Engineer: The target is the universal stress protein from Enterococcus: MDLKEKEMLQLLAQYKTIMAVVDESEQSKRIVREAVLIAESNNSNLIILSFIDLTKLHYATLMASHNAVEILNEVEVRLKELICNNENMQMRKEVLVGSSKRDIVNFANENSVDLLVMRVEKRWTVKSSLIGLSESYVSKNSNCNILVIK

The starting minibinder is: SGPRLVAMYGGITLSVRKVNDGYDLAVSAKIKDPKKLRPVLDKVKKDWMKELGLELVKDTDDKVTLKIPIDESDPNIFSKGLEIIIDNIEKAQ

Modelled complex:
């Protein structure tokens, strides 16, 4: 078995559940594209998770926006745009509202996610403990692999 | 079906999904430490039923499900539900 075949087998190996974490960033289309390609190759369950960070939304603003209908409608439109070329694929769509990106890892663990496809913030701030999801945090707190989209 | 909106706090999950022409509101808890989490979940259930007018549909050892009428959703119900979870989790700490 040559090295390229071994690398392909490692990429395709045994990912039963894949989760793509998307947001409003430009990378989200690529995140979905990569996750779909891997899920098709592995015949995996695919979860598309849109994360809403409460630390980016003032708590009073969330309360003033006042209903899940508006949040669900806005996210549904964005998800349709992200997945438009892959509408035939079975995808589980989730919107997670959380106080910390650690909730993404907790959600992944509860759903037995094997591969997490996401981008990572390059900028770090002193107050980022509520946002503190990093490759090292995921590695320490879950068994899932990470594919980082830059 | 469309996306599900999920909020997770302290081992308790509140979710809403648009179905047909209405909404399903559900709460669930994965009870890993029932001595600590179950009393908090019971208080959240009581507060939800009292404050939001919801009825309990299913309550098992590791999951609680509340449902609302599809036609009569309070537009603030998700925010009120999340606030109740946060308040009770913080009181228990």
């Amino acid at each position: 078995m040559d090295l390229k075949e071994k690398e392909m087998l490692q990429l395709l190996a045994q990912y039963k559940t894949i989760m793509a974490v998307v947001d409003e960033s430009e990378q989200s289309k690529r995140i979905v594209r990569e996750a779909v390609l891997i899920a098709e190759s592995n015949n995996s369950n695919l979860i598309i998770l849109s994360f809403i960070d409460l630390t980016k939304l003032h708590y009073a603003t969330l309360m003033a926006s006042h209903n899940a209908v508006e949040i669900l409608n806005e996210v549904e439109v964005r998800l349709k745009e992200l997945i438009c070329n892959n509408e035939n694929m079975q995808m589980r769509k989730e919107v997670l509202v959380g106080s910390s990106k650690r909730d993404i890892v907790n959600f992944a663990n509860e759903n037995s996610v094997d591969l997490l496809v996401m981008r990572v913030e390059k900028r770090w701030t002193v107050k980022s403990s509520l946002i503190g999801l990093s490759e090292s945090y995921v590695s320490k707190n879950s068994n899932c692999n990470i594919l980082v989209i830059k | 079906s469309g996306p599900r909106l999920v909020a997770m706090y302290g081992g308790i999950t509140l979710s809403v999904r648009k179905v047909n022409d209405g909404y399903d509101l559900a709460v669930s808890a994965k009870i890993k430490d029932p001595k600590k989490l179950r009393p908090v979940l019971d208080k959240v259930k009581k507060d939800w039923m009292k404050e939001l007018g919801l009825e309990l549909v299913k309550d098992t050892d590791d999951k609680v499900t509340l449902k609302i009428p599809i036609d009569e959703s309070d537009p603030n119900i998700f925010s009120k539900g999340l606030e109740i979870i946060i308040d009770n989790i913080e009181k228990a700490q």

Analyst: Every structure and outcome here is predicted; nothing is measured.

Engineer: The first trial is L5F. Binder Leu5, on strand 1, rests against target Ala68, Ile71, Leu72, Val95 and Val97. Would phenylalanine hold on more firmly?

Analyst: No, less firmly, by prediction. No reliable bound arrangement emerges. The ring may fit this hydrophobic patch less well than leucine.

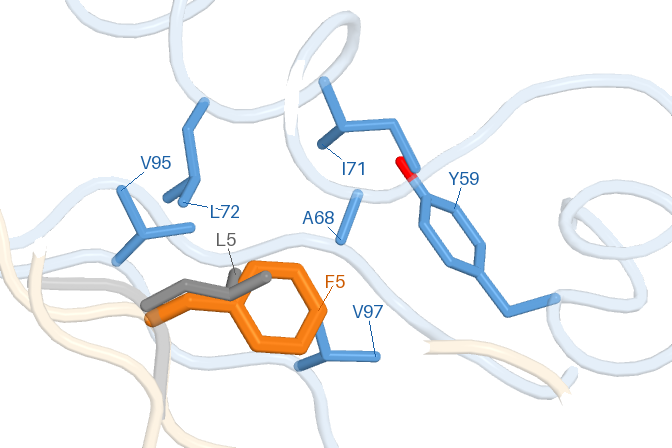
L5F beside target Ala68, Ile71, Leu72, Val95 and Val97, with the old side chain gray, the new orange and target residues blue. Throughout, dashed lines are the polar contacts of just the one model drawn; some don't hold up in repeat predictions, and the text doesn't count them.

Engineer: Binder Phe78, on helix 2, touches target Ala68. Any binding penalty from F78E?

Analyst: Yes, a predicted penalty. The binder's placement becomes uncertain, plausibly because a charge replaces a nonpolar contact.

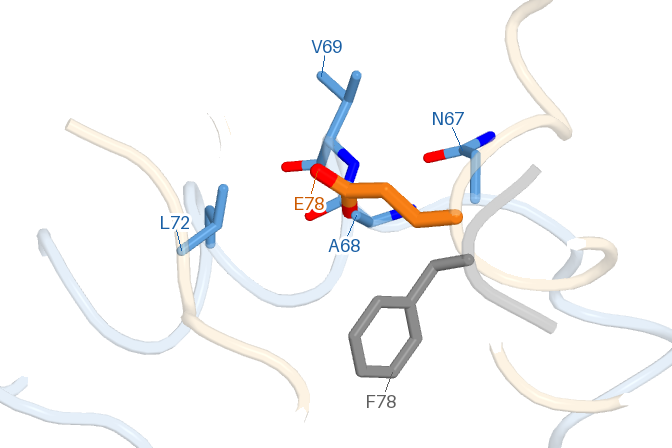
F78E, overlaid on the template's pose, near target Asn67, Ala68, Val69 and Leu72.

Engineer: Binder Asn76, in a loop, grazes target Met63 and His66. Summarise the consequence of N76E.

Analyst: Reduced predicted binding, with no dependable docking. Such light contacts don't explain the loss.

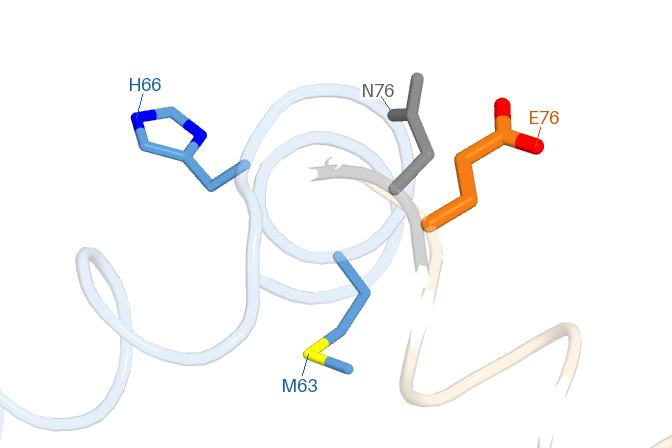
N76E beside target Met63 and His66.

Engineer: Would L5I grip that patch around target Leu72 and Val95 more firmly than leucine does?

Analyst: No, less firmly in the model, which finds no convincing complex. Isoleucine branches nearer the backbone, so shape seems to matter alongside hydrophobicity.

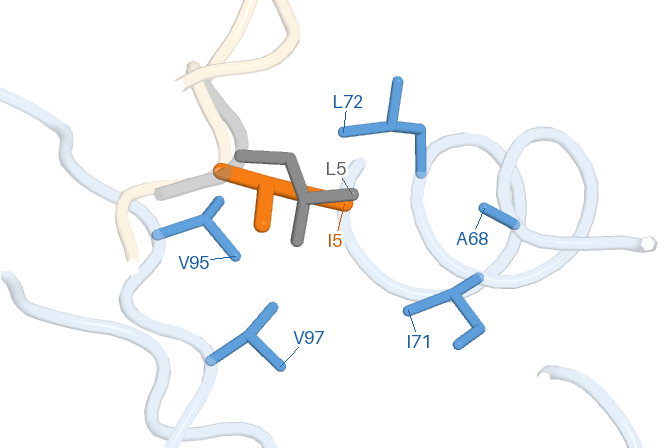
L5I among target Ala68, Ile71, Leu72, Val95 and Val97.

Engineer: Binder Glu83, on helix 2, brushes target Tyr59 and Met63. Any penalty from E83N?

Analyst: None predicted, and no bonus either. Asn83 makes no lasting contact, and packing gains and losses elsewhere may cancel. The starting design remains the template.

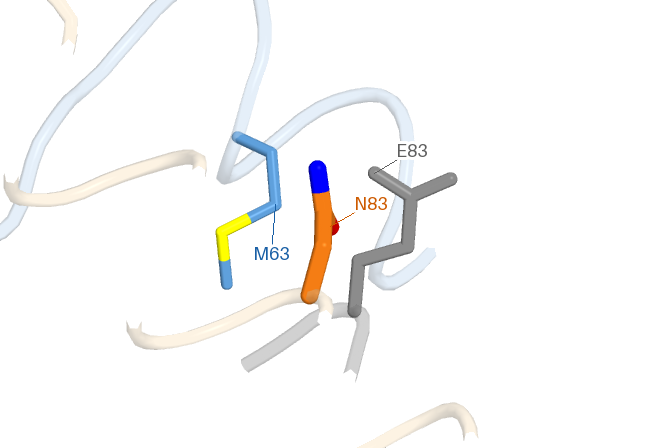
E83N near target Met63, with the old binder overlaid on the new pose.

Engineer: Binder Ile86, on the same helix, just reaches target Tyr59. Sum up I86K.

Analyst: Greatly enhanced predicted binding, and this becomes the template. Lys86 has no steady target partner, and binder Leu5 loses target Ile71, so contacts don't explain the gain. Lysine may simply suit an exposed position.

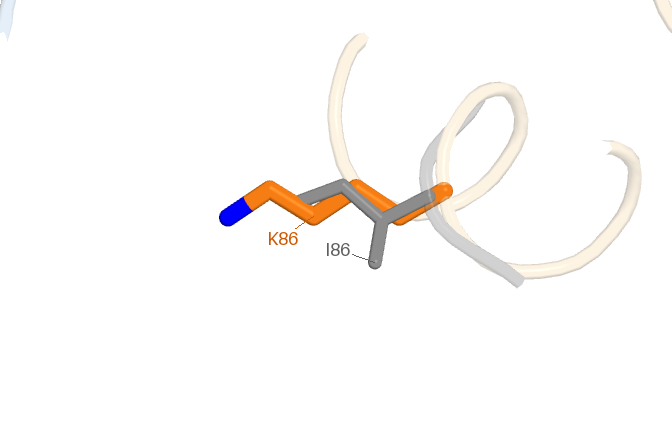
I86K, with the binders overlaid and no target residue close enough to draw.

Engineer: Binder Met8, on strand 1, lies against target Leu96, Asn106, Phe107 and Glu110. Would M8K hold more firmly?

Analyst: No, far less firmly, as modelled, and without a trustworthy placement. Burying a charge against Leu96 and Phe107 probably costs more than Glu110 could repay.

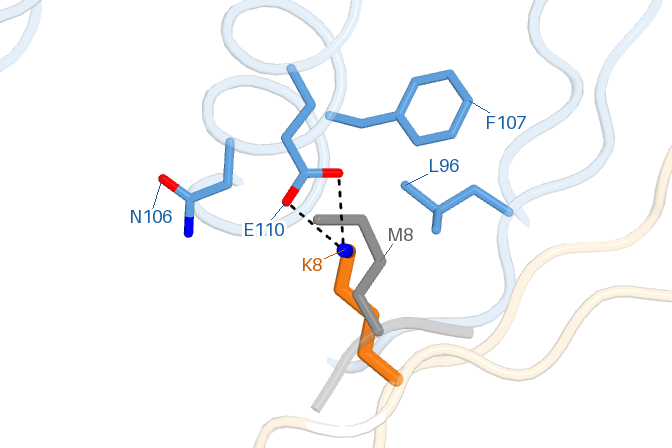
M8K beside target Leu96, Asn106, Phe107 and Glu110.

Engineer: Binder Leu5 now touches target Ala68, Leu72, Val95 and Val97. Any penalty from L5S?

Analyst: Yes, a large predicted one, with no settled binding mode. Serine is probably too small and polar to cover that patch.

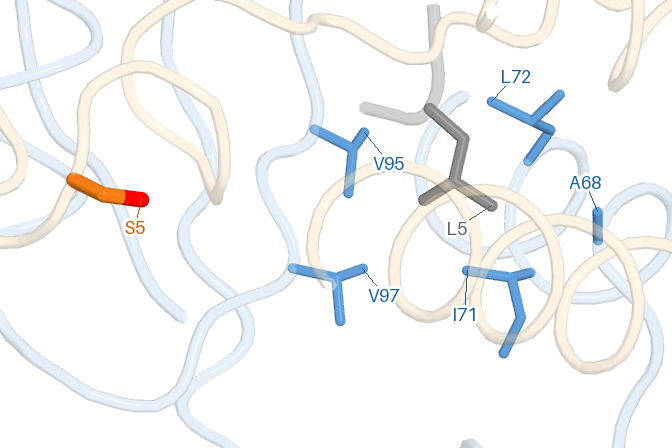
L5S, overlaid on the template's pose, near target Ala68, Leu72, Val95 and Val97.

Engineer: Binder Arg4, on strand 1, forms backbone hydrogen bonds with target Lys93 and Val95. It also lies along target Glu94 in a salt bridge, close to the target's like-charged Arg92. Summarise R4Q.

Analyst: Sharply reduced computed binding. Gln4 hydrogen-bonds to Glu94 and keeps the Val95 bond, but the salt bridge, packing and Lys93 bond disappear. Those apparently outweigh any repulsion from Arg92.

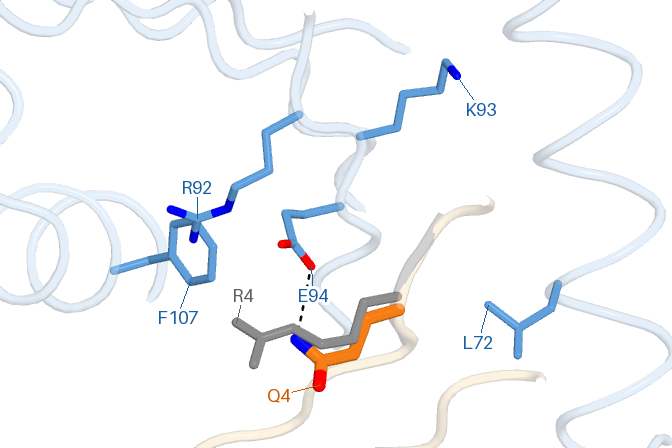
R4Q beside target Arg92, Lys93 and Glu94.

Engineer: With L5D replacing the leucine against target Ala68, Leu72, Val95 and Val97, would the hold be firmer?

Analyst: No, it is predicted to be far weaker, and the docking is unresolved. A carboxylate would likely shed water there with no compensating partner.

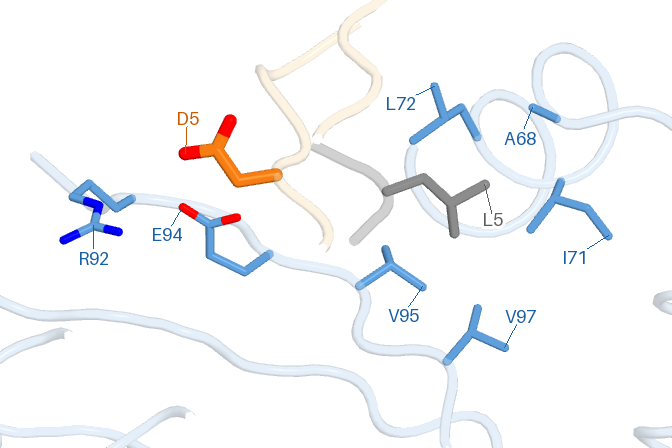
L5D, overlaid on the template's pose, near target Ala68, Leu72, Val95 and Val97.

Engineer: Binder Asp87, on helix 2, has no stable target contact. Does D87E carry a penalty?

Analyst: None; it's a predicted bonus, and the change joins I86K in the template. Glu87 has no stable contact either. Glutamate's greater liking for helices is a possible reason.

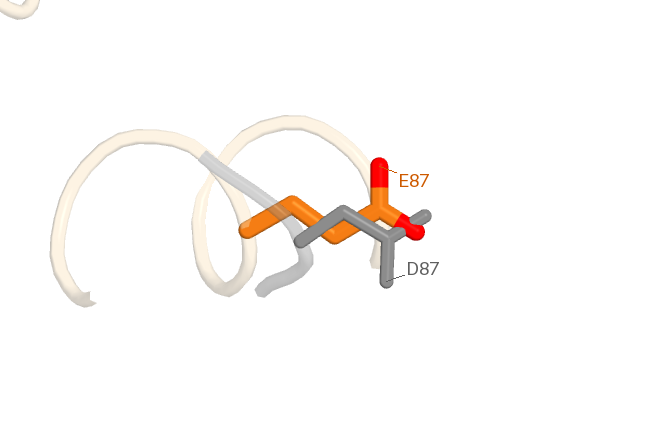
D87E, with no target residue within drawing range.

Engineer: Binder Ile12, on strand 2, also lacks a steady target partner. What follows from I12F?

Analyst: Reduced modelled binding. Phe12 finds no partner, while a salt bridge from binder Lys30 to target Glu110 disappears and packing shifts elsewhere. The larger ring may act indirectly through the binder's fold.

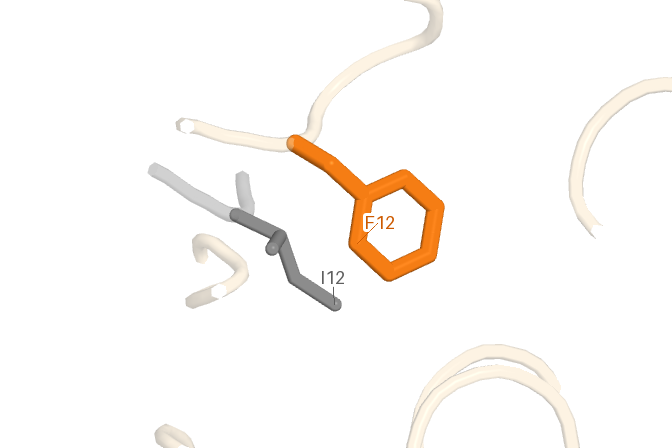
I12F, with no target residue near enough to show.

Engineer: Binder Tyr23, on strand 3, leans on target Val69 and Leu72. Would Y23K hold more firmly?

Analyst: Yes, far more firmly by prediction, so it enters the template. Lys23 makes no persistent contact, but binder Lys18 gains a hydrogen bond to target Asn73 and a salt bridge with Glu76, and binder Leu25 meets target Val69. Some packing on target Ala68 and Leu72 is lost. Removing the ring may let the sheet settle differently against the target's helix.

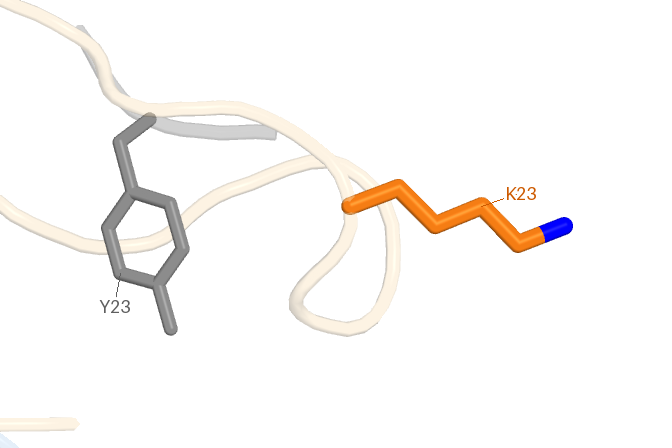
Y23K, with the binders overlaid and no target residue close enough to draw.

Engineer: In this template, binder Leu5 touches target Ile71, Val95 and Val97. Any penalty from L5F here?

Analyst: Yes, a computed penalty. Phe5 keeps those contacts and adds target Ala68 and Leu72, but binder Met8 loses target Leu96 and Glu110. Extra bulk at one site may loosen the strand farther along.

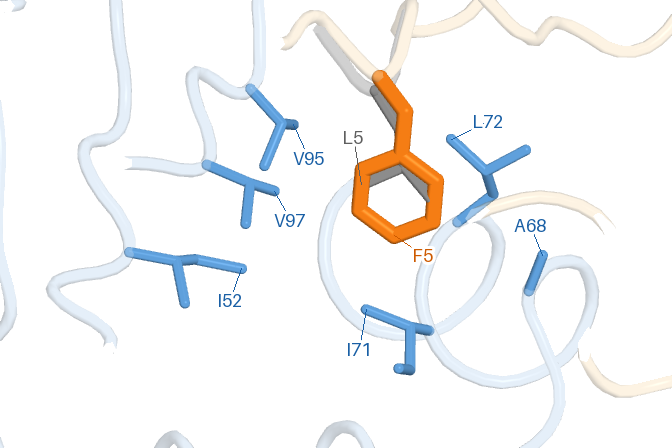
L5F among target Ile52, Ala68, Ile71, Leu72, Val95 and Val97.

Engineer: Binder Arg4 still pairs with the target's strand and forms its salt bridge with Glu94. Summarise R4Y.

Analyst: Reduced predicted binding. Tyr4 keeps both backbone bonds and the packing on Glu94, but loses the salt bridge, and two binder prolines each lose a contact. Together with R4Q, this suggests the positive charge matters.

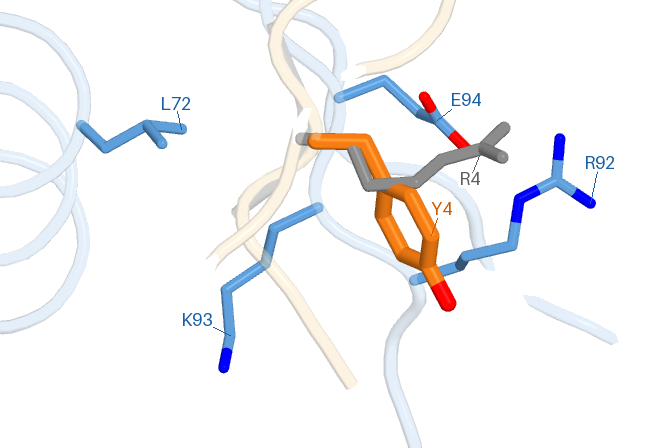
R4Y beside target Leu72, Arg92, Lys93 and Glu94.

Engineer: Binder Phe78 now sits against target Met63 and Val97. Would F78W hold more firmly?

Analyst: No, about as firmly in the model, so the template stays. Trp78 keeps both partners, while two contacts from binder prolines lapse. The site appears to tolerate a larger ring without rewarding it.

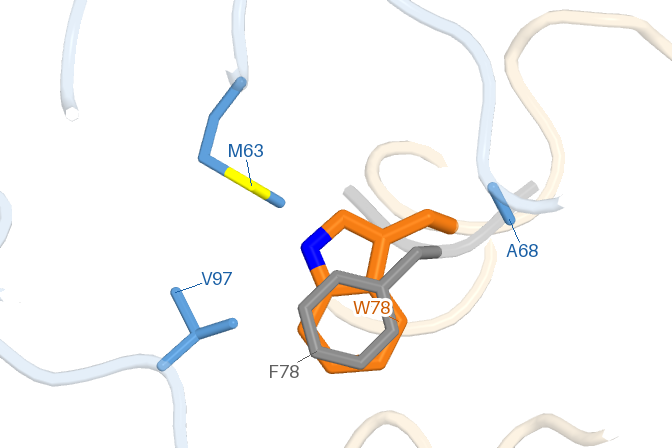
F78W beside target Met63, Ala68 and Val97.

Engineer: Which design is best overall?

Analyst: Y23K/I86K/D87E, predicted to bind far better than the start, with a confidently modelled interface: SGPRLVAMYGGITLSVRKVNDGKDLAVSAKIKDPKKLRPVLDKVKKDWMKELGLELVKDTDDKVTLKIPIDESDPNIFSKGLEIIKENIEKAQ

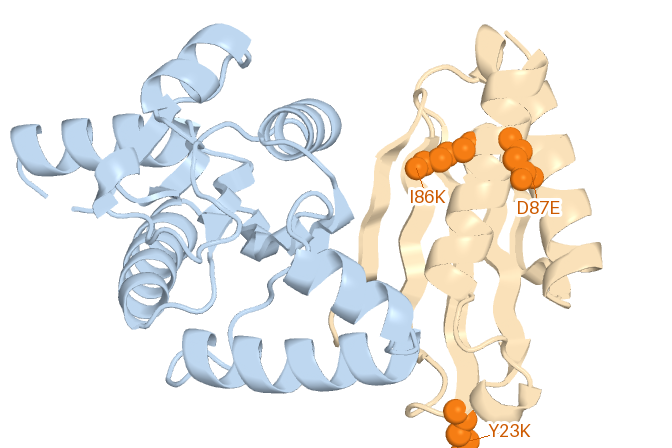
The whole final complex, with the target pale blue, the binder pale orange and the Y23K/I86K/D87E side chains as orange spheres.

Engineer: What does this target want from a binder?

Analyst: The predictions favor a binder strand whose backbone, at Arg4 and Val6, pairs with target Lys93, Val95 and Val97. Along it, they favor positive Arg4 for target Glu94, leucine at position 5 for the patch around target Ile71, Val95 and Val97, and nonpolar Val6 and Met8 over target Leu96 and Phe107.

Around that strand, they favor an aromatic ring at binder position 78 against target Met63 and Val97. In the final model, binder Lys18 and Lys32 also form salt bridges with target Glu76 and Glu110, respectively. Binder Lys23, Lys86 and Glu87 are favored despite making no steady target contact, so positions outside the interface deserve attention.

On the binder, the predictions argue against losing the charge at 4, putting charge at 8 or 78, and placing glutamate at 76 or phenylalanine at 12. At position 5, aromatic, beta-branched, small polar and acidic replacements are all predicted to bind less well than leucine.